A tryptophan on one of the target's strands, with a second tryptophan and an arginine nearby, gives this site its character: broad aromatic surface beside a positive charge. The target is a transglutaminase-like domain-containing protein from an unclassified Synechococcus, and its partner is a 92-residue minibinder. Every structure and binding effect here is computed, and none is measured.

Target: MNYLTDHPVARRIFNAIRDRPYAWAVSSESPANNCYVKGIALLQRLGVLGYGVRGRVGEICFGDIIPAGIQSLHPSEFLPTHFWVEIWLDGGWHVLDCSYDPPLAEAGLVVNQWDSNRTCFEITKVYSQEDIIAYQMQWEDQGLLCSYFELVAPFACAFNQWLENVRVGPKLVCPEPDAQLPA

Starting binder: MKISKVKKETDSDGDVMAKFLGEDGNVLASLVVLDDQFDELSEFFKGYDLDVDPEDPDNPENEKKLRELYNKVFDFKKSLVKKKPKKIRGFV

Here is the predicted structure of the unmutated complex.
Amino acid sequence: MNYLTDHPVARRIFNAIRDRPYAWAVSSESPANNCYVKGIALLQRLGVLGYGVRGRVGEICFGDIIPAGIQSLHPSEFLPTHFWVEIWLDGGWHVLDCSYDPPLAEAGLVVNQWDSNRTCFEITKVYSQEDIIAYQMQWEDQGLLCSYFELVAPFACAFNQWLENVRVGPKLVCPEPDAQLPA
Amino acid sequence: MKISKVKKETDSDGDVMAKFLGEDGNVLASLVVLDDQFDELSEFFKGYDLDVDPEDPDNPENEKKLRELYNKVFDFKKSLVKKKPKKIRGFV
Repeated sequence: MNYLTDHPVARRIFNAIRDRPYAWAVSSESPANNCYVKGIALLQRLGVLGYGVRGRVGEICFGDIIPAGIQSLHPSEFLPTHFWVEIWLDGGWHVLDCSYDPPLAEAGLVVNQWDSNRTCFEITKVYSQEDIIAYQMQWEDQGLLCSYFELVAPFACAFNQWLENVRVGPKLVCPEPDAQLPA
Repeated sequence: MKISKVKKETDSDGDVMAKFLGEDGNVLASLVVLDDQFDELSEFFKGYDLDVDPEDPDNPENEKKLRELYNKVFDFKKSLVKKKPKKIRGFV
């Protein structure tokens, strides 16, 4: 049985969430379509359709595509992580990672289809289900959130600007000037 | 629809997938839990009334019920943790 053709509603949901522009969250008050927001939406929507689904969390390697200057801005106080969804099909877990939106493929980032069965980031360590509970509880700790967002903001802003530059593509024919942010 | 029974399946990682079945045998929800959480979680959700239409995603009552269900699941999973969770260095 080819699972690619048997799940038209689930595939439509995957595509709709994938197509939302991905961003790293910059603050708790301005949430972004990051891996967690997109992954939770996918998990909820598929779970209600009756699919066996689970969330996964792992530590990541940024890889070679994301500029090293941007990667170096990530604070050493925290390990970067990724959230993705898996679906139980044909006696096995299949990866559903809808994080990167399609324009980002132009830079070589992993943009998935329903059947890609791969994560958008390289995963170097997968958390146990017990560790995922602890991970989720951190989002309820306002002091920790404040500390995290203060330290991560330079990375998140640079990464999000780079993602947007990828989306607008080669129409930039000269270097963007070092200009002040618009008012 | 009410959850009539819970089916236990062990996945390839040794984690437990708790499948909550309605009276018609359809899976109404699926949760990965720790093996020692299954019996308590299964009993807690037995008879839980999940009244959503999964093919009507624009229905605001469905969104509210989905959020309530996931919050109850998360709270229940937290309540089964016997020790304070270790701090982990990973963050989004």

The binder's strands lie against target Trp93, Trp88 and Arg54. Its second helix runs past target Gln44 and Val48 to the helix bearing Ile133 and Met137, and its tail reaches target Leu79, Trp139 and Tyr148. Each mutant is made from the incumbent, the best design so far, and compared with it. Mutations are always in the binder.

We begin with Asp13Glu/Phe74Asp. Loop residue Asp13 forms a salt bridge with target Arg54, and Phe74, in the second helix, rests on target Gln136. Given this pair, the model would expect essentially unaltered binding, so the starting design stays. Glu13 keeps the bridge, while Asp74 only grazes Gln136, suggesting that the ring contributes little at this stage.

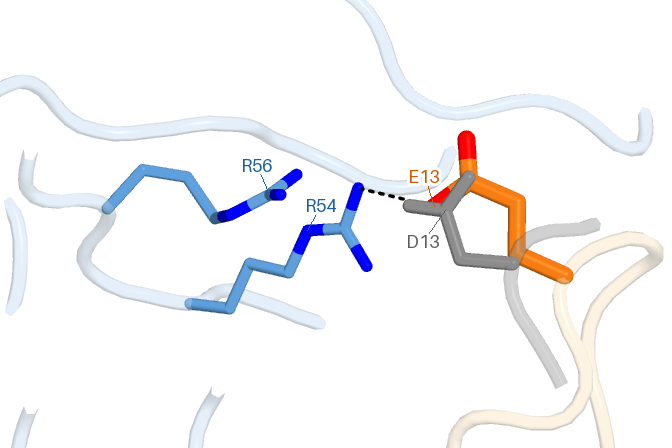
Asp13Glu near target Arg54 and Arg56, with the old side chain gray, the new one orange and target residues blue. Each close-up shows one of several predicted models, with close polar atoms joined by dashes; only those that persist from model to model count as bonds in the text.

In Met17Ile/Phe91Glu, strand residue Met17 lies on both target tryptophans. Tail residue Phe91 sits among target Phe78, Gln138, Trp139, Leu144, Leu145 and Tyr148, with backbone hydrogen bonds to Leu79 and Thr81. The predicted binding call is no real change, and neither mutation is kept. Ile17 still covers the tryptophans, but Glu91 gives up the aromatic packing. New hydrogen bonds from binder Glu9 and Ser30 may compensate, though the contacts do not fully explain this tolerance.

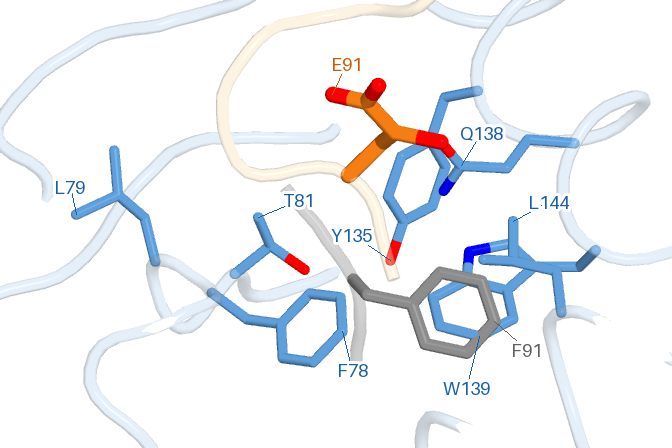
Phe91Glu with target Phe78, Leu79, Thr81, Tyr135, Gln138, Trp139 and Leu144.

Asp15Phe replaces a second-strand residue that just brushes target Arg54 and Gln129. For this variant, the interface is predicted to bind worse, and it is dropped. The model cannot place the binder with confidence, so I can only guess that a bulky ring suits this polar spot less than an acid does.

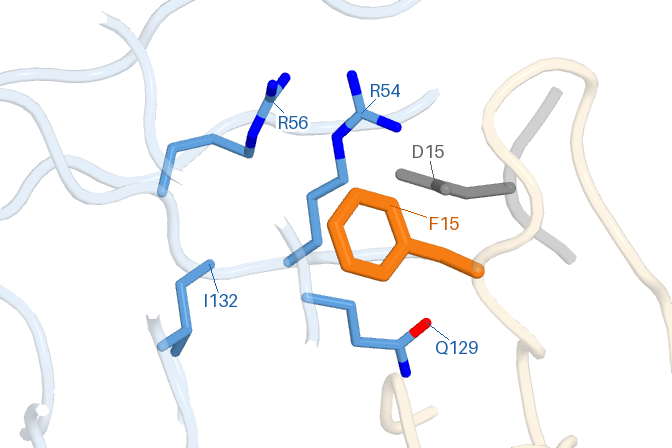
Asp15Phe with target Arg54, Arg56, Gln129 and Ile132.

Asp11Asn/Met17Val alters two strand residues that lie on target Trp88 and Trp93; Asp11 also pairs with target Arg54 and hydrogen-bonds to Trp93. When you put both into the binder, predicted affinity falls, and the incumbent stands. No reliable pose emerges. Valine may cover the rings less well, but its effect cannot be separated from the asparagine's.

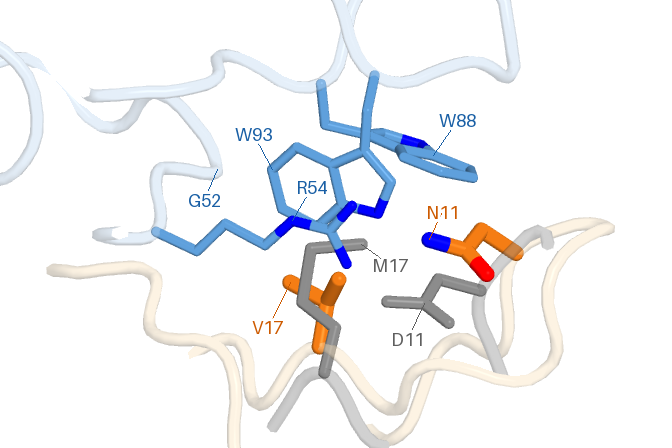
Asp11Asn/Met17Val laid onto the earlier design's pose, with target Gly52, Arg54, Trp88 and Trp93.

Asp13Arg reverses the charge of the loop residue paired with target Arg54. The model would expect diminished binding, and we discard the mutant. Its placement is uncertain, but repulsion between arginines is a reasonable inference, since glutamate was tolerated here.

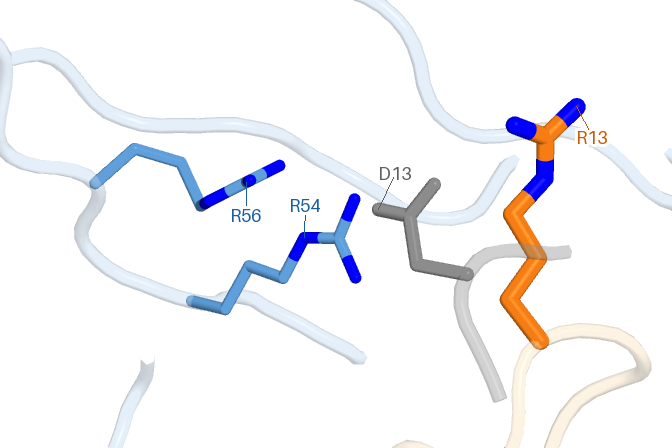
Asp13Arg with target Arg54 and Arg56.

Pro57Leu changes a loop residue that scarcely reaches target Arg45. The computed binding call is a large gain, and this becomes the incumbent. Leu57 packs against Arg45, whose long aliphatic stem is a good partner for a hydrophobic side chain. Binder Lys19 and Ser30 also gain backbone partners at target Gly50 and Gly47, respectively, so removing the proline may let the whole binder settle differently.

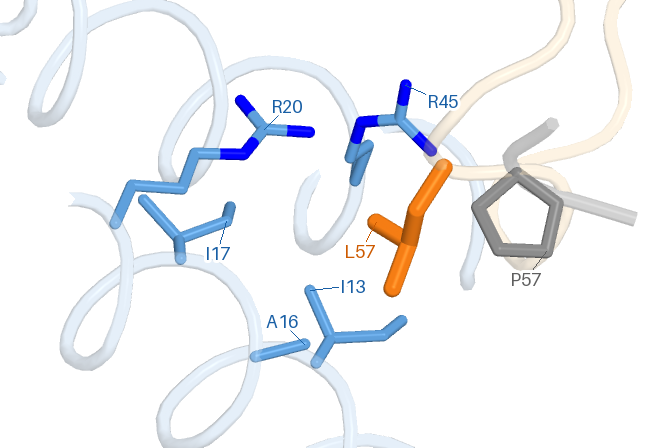
Pro57Leu, the old binder laid onto the new pose, with target Ile13, Ala16, Ile17, Arg20 and Arg45.

Met17Phe/Phe74Tyr enlarges the residue on the target's tryptophans and adds a hydroxyl to the ring now lying on target Gln136 and Met137. This interface is predicted to bind far worse, and both mutations are left behind. Yet Phe17 adds target Gly52, and Tyr74 hydrogen-bonds to target Glu140 and the Met137 backbone. Binder Ser12 and Val52 lose some packing, but the contacts offer no convincing explanation.

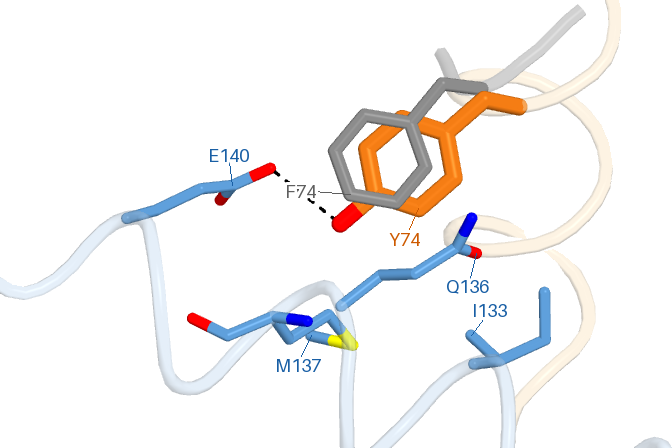
Phe74Tyr with target Ile133, Gln136, Met137 and Glu140.

Ile88Glu concerns a tail residue that leans on target Tyr127 and Asp131 and bonds through its backbone to Gln138. With it in the binder, modelled affinity falls, so isoleucine stays. Glu88 finds no lasting partner, and binder Pro85 and Phe91 lose packing too. An acid beside target Asp131 probably unsettles the tail.

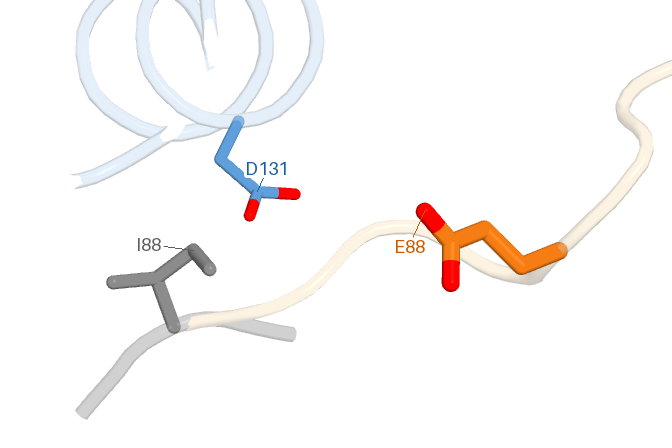
Ile88Glu, the old binder laid onto the new pose, with target Asp131.

In Pro54Glu/Phe91Met, loop residue Pro54 nestles against target Arg45, Val48 and Leu49, with a backbone hydrogen bond to Arg45; Phe91 occupies the hydrophobic patch around target Trp139. Given these mutations, the model would expect greatly diminished binding, and the incumbent remains. Glu54 makes no stable contact, whereas Met91 retains backbone bonds and some packing. I suspect the lost proline, especially as position 91 earlier tolerated glutamate, but neither mutation is tested alone.

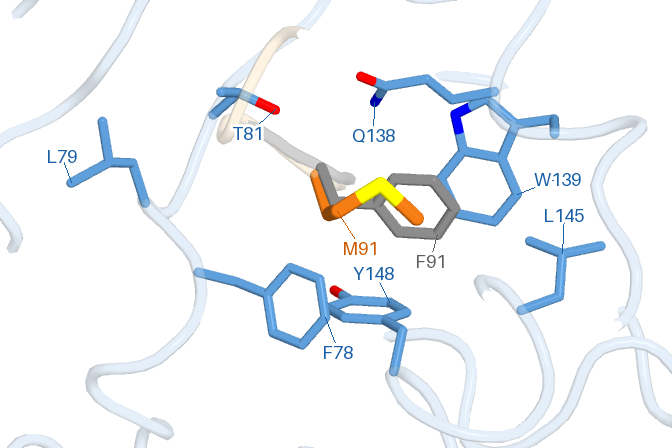
Phe91Met with target Phe78, Leu79, Thr81, Gln138, Trp139, Leu145 and Tyr148.

Asp11Ala removes the carboxylate that binds target Arg54 and Trp93. The predicted call is no appreciable change, and it is not adopted. Ala11 still touches both tryptophans, while binder Asp15 takes up the salt bridge and Asp13 the hydrogen bond. Neighbouring acids apparently stand in, so lost charge alone is unlikely to explain the Asp11Asn/Met17Val result.

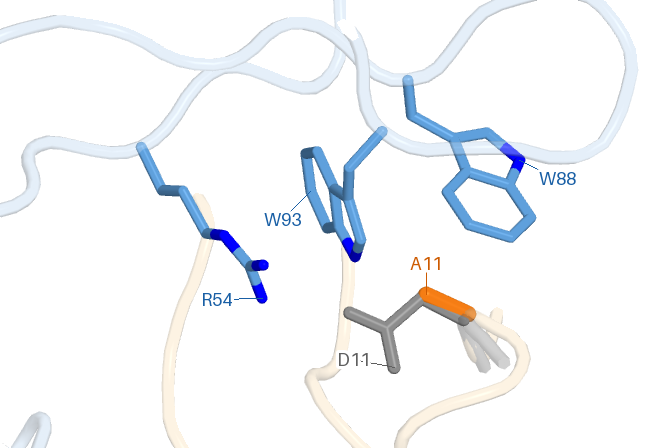
Asp11Ala with target Arg54, Trp88 and Trp93.

Leu66Gly/Phe74Arg changes two second-helix residues. Leu66 packs against target Gln44 and Arg45, with a backbone bond to Gln44, and Phe74 covers target Gln136 and Met137. The variant is predicted to bind much worse and is set aside. Both replacements make only glancing contact, and binder Pro54 loses its hold on Arg45. Glycine may also weaken the helix, though either mutation could be responsible.

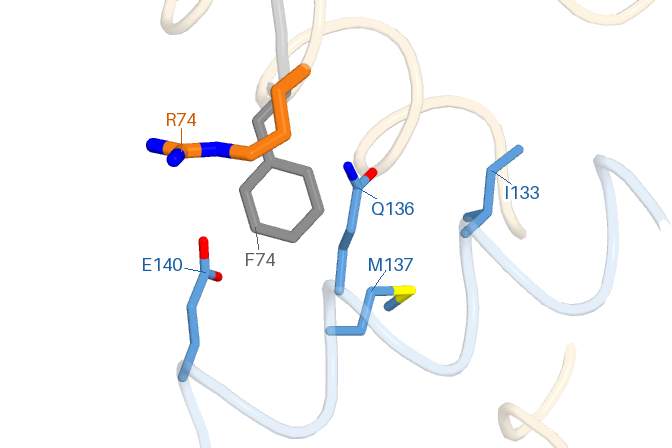
Phe74Arg with target Ile133, Gln136, Met137 and Glu140.

Leu57Tyr puts a ring in place of the leucine on target Arg45. Predicted affinity falls steeply, so leucine is retained. Tyr57 reaches further, adding target Ile13 and Ala16, but binder Val52 and Pro54 lose packing and Lys19 loses its hydrogen bond. The larger side chain seems to win its contacts at the loop's expense.

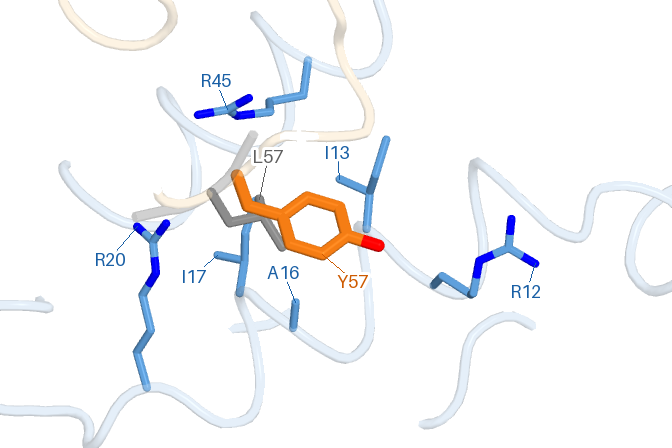
Leu57Tyr with target Arg12, Ile13, Ala16, Ile17, Arg20 and Arg45.

In Lys19His/Asn62Gln, strand residue Lys19 hydrogen-bonds to the target's Gly50 backbone, and helix residue Asn62 skims target Arg45. The model would expect diminished binding, and the pair is not kept. His19 hardly reaches Gly50, Gln62 has no consistent partner, and binder Tyr70 loses its bond to target Tyr36. These lost polar contacts may account for the result.

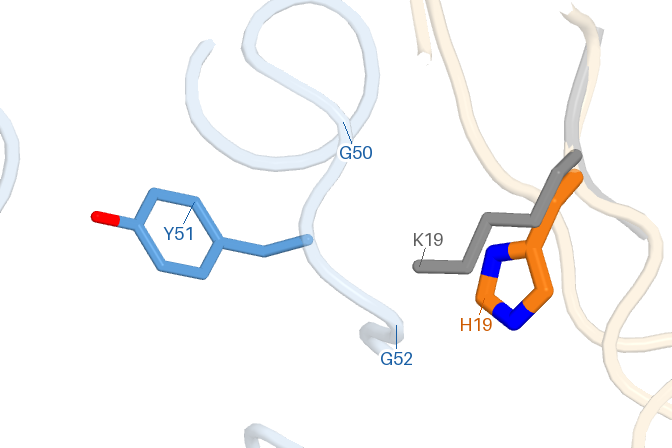
Lys19His with target Gly50, Tyr51 and Gly52.

Ala29Leu/Val81Tyr enlarges two residues at the fringe of contact: Ala29 on the third strand, near target Gly47, Val48 and Gly50, and Val81 on the second helix, near target Ile133. The computed call is a gain, making this the incumbent. Leu29 packs on Val48, and Tyr81 on target Glu130 and Ile133. Both plausibly fill empty space, and the credit cannot be divided.

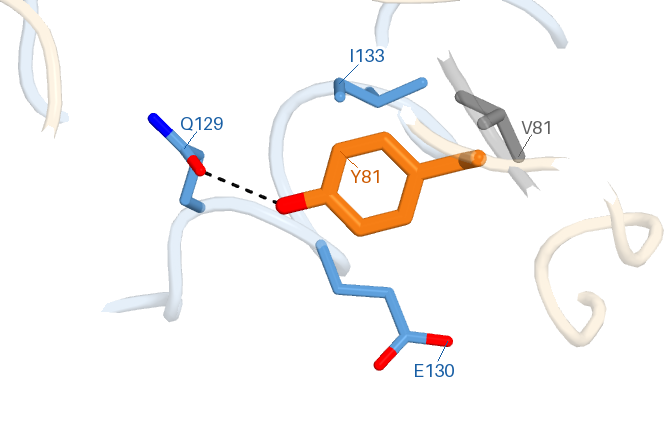
Val81Tyr with target Gln129, Glu130 and Ile133.

Asp11Ala/Ser30Ala again removes the acid engaging target Arg54 and Trp93. Third-strand Ser30 lies on target Gly50 and bonds to the backbones of Gly47 and Tyr51. This interface is predicted to bind better, and both mutations are carried forward. Ala30 gives up the Tyr51 bond but keeps the rest, binder Asp13 and Asp15 again cover for Asp11, and binder Val32 gains target Gly52. Small nonpolar side chains may seat the sheet more snugly. The earlier neutral Asp11Ala points toward Ala30 or the combination, although the background differed.

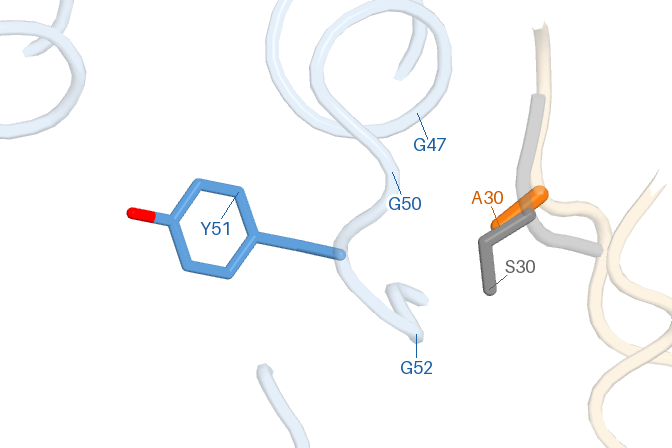
Ser30Ala with target Gly47, Gly50, Tyr51 and Gly52.

The best design overall carries Asp11Ala/Ala29Leu/Ser30Ala/Pro57Leu/Val81Tyr. It is predicted to bind far better than the start, with a confidently modelled interface.

Final binder: MKISKVKKETASDGDVMAKFLGEDGNVLLALVVLDDQFDELSEFFKGYDLDVDPEDLDNPENEKKLRELYNKVFDFKKSLYKKKPKKIRGFV

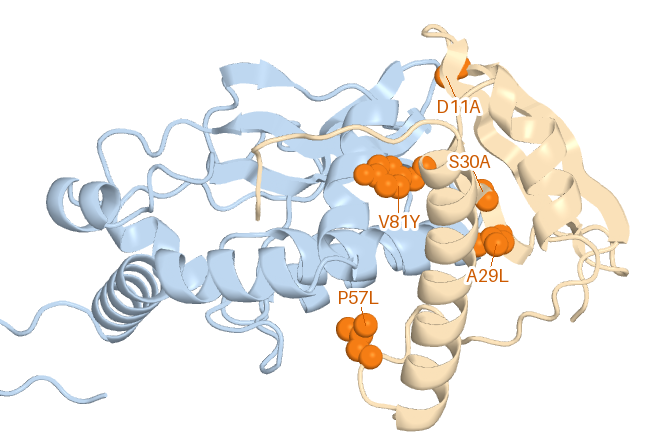
The final complex, target pale blue and binder pale orange, with side chains that differ from the start as orange spheres.

The predictions favor moderate hydrophobic bulk around target Arg45 and Val48. Leucine at binder position 57 has the clearest support, with Pro54, Leu66 and Leu29 backed by paired mutations. Against the target's tryptophans and glycine-containing loop, they favor alanine at binder positions 11 and 30 and methionine at 17, with acids at 13 and 15 for target Arg54.

Along the target's Ile133 helix, the preferred binder has Phe74 and Tyr81, then nonpolar Ile88 holding the tail. Binder Phe91 makes extensive contacts, though it has not proved essential. The predictions argue against a positive charge at binder position 13, a ring at 15 or 57, and an acid at 88 beside target Asp131. They also warn against extra contacts that cost the neighbouring residues their packing.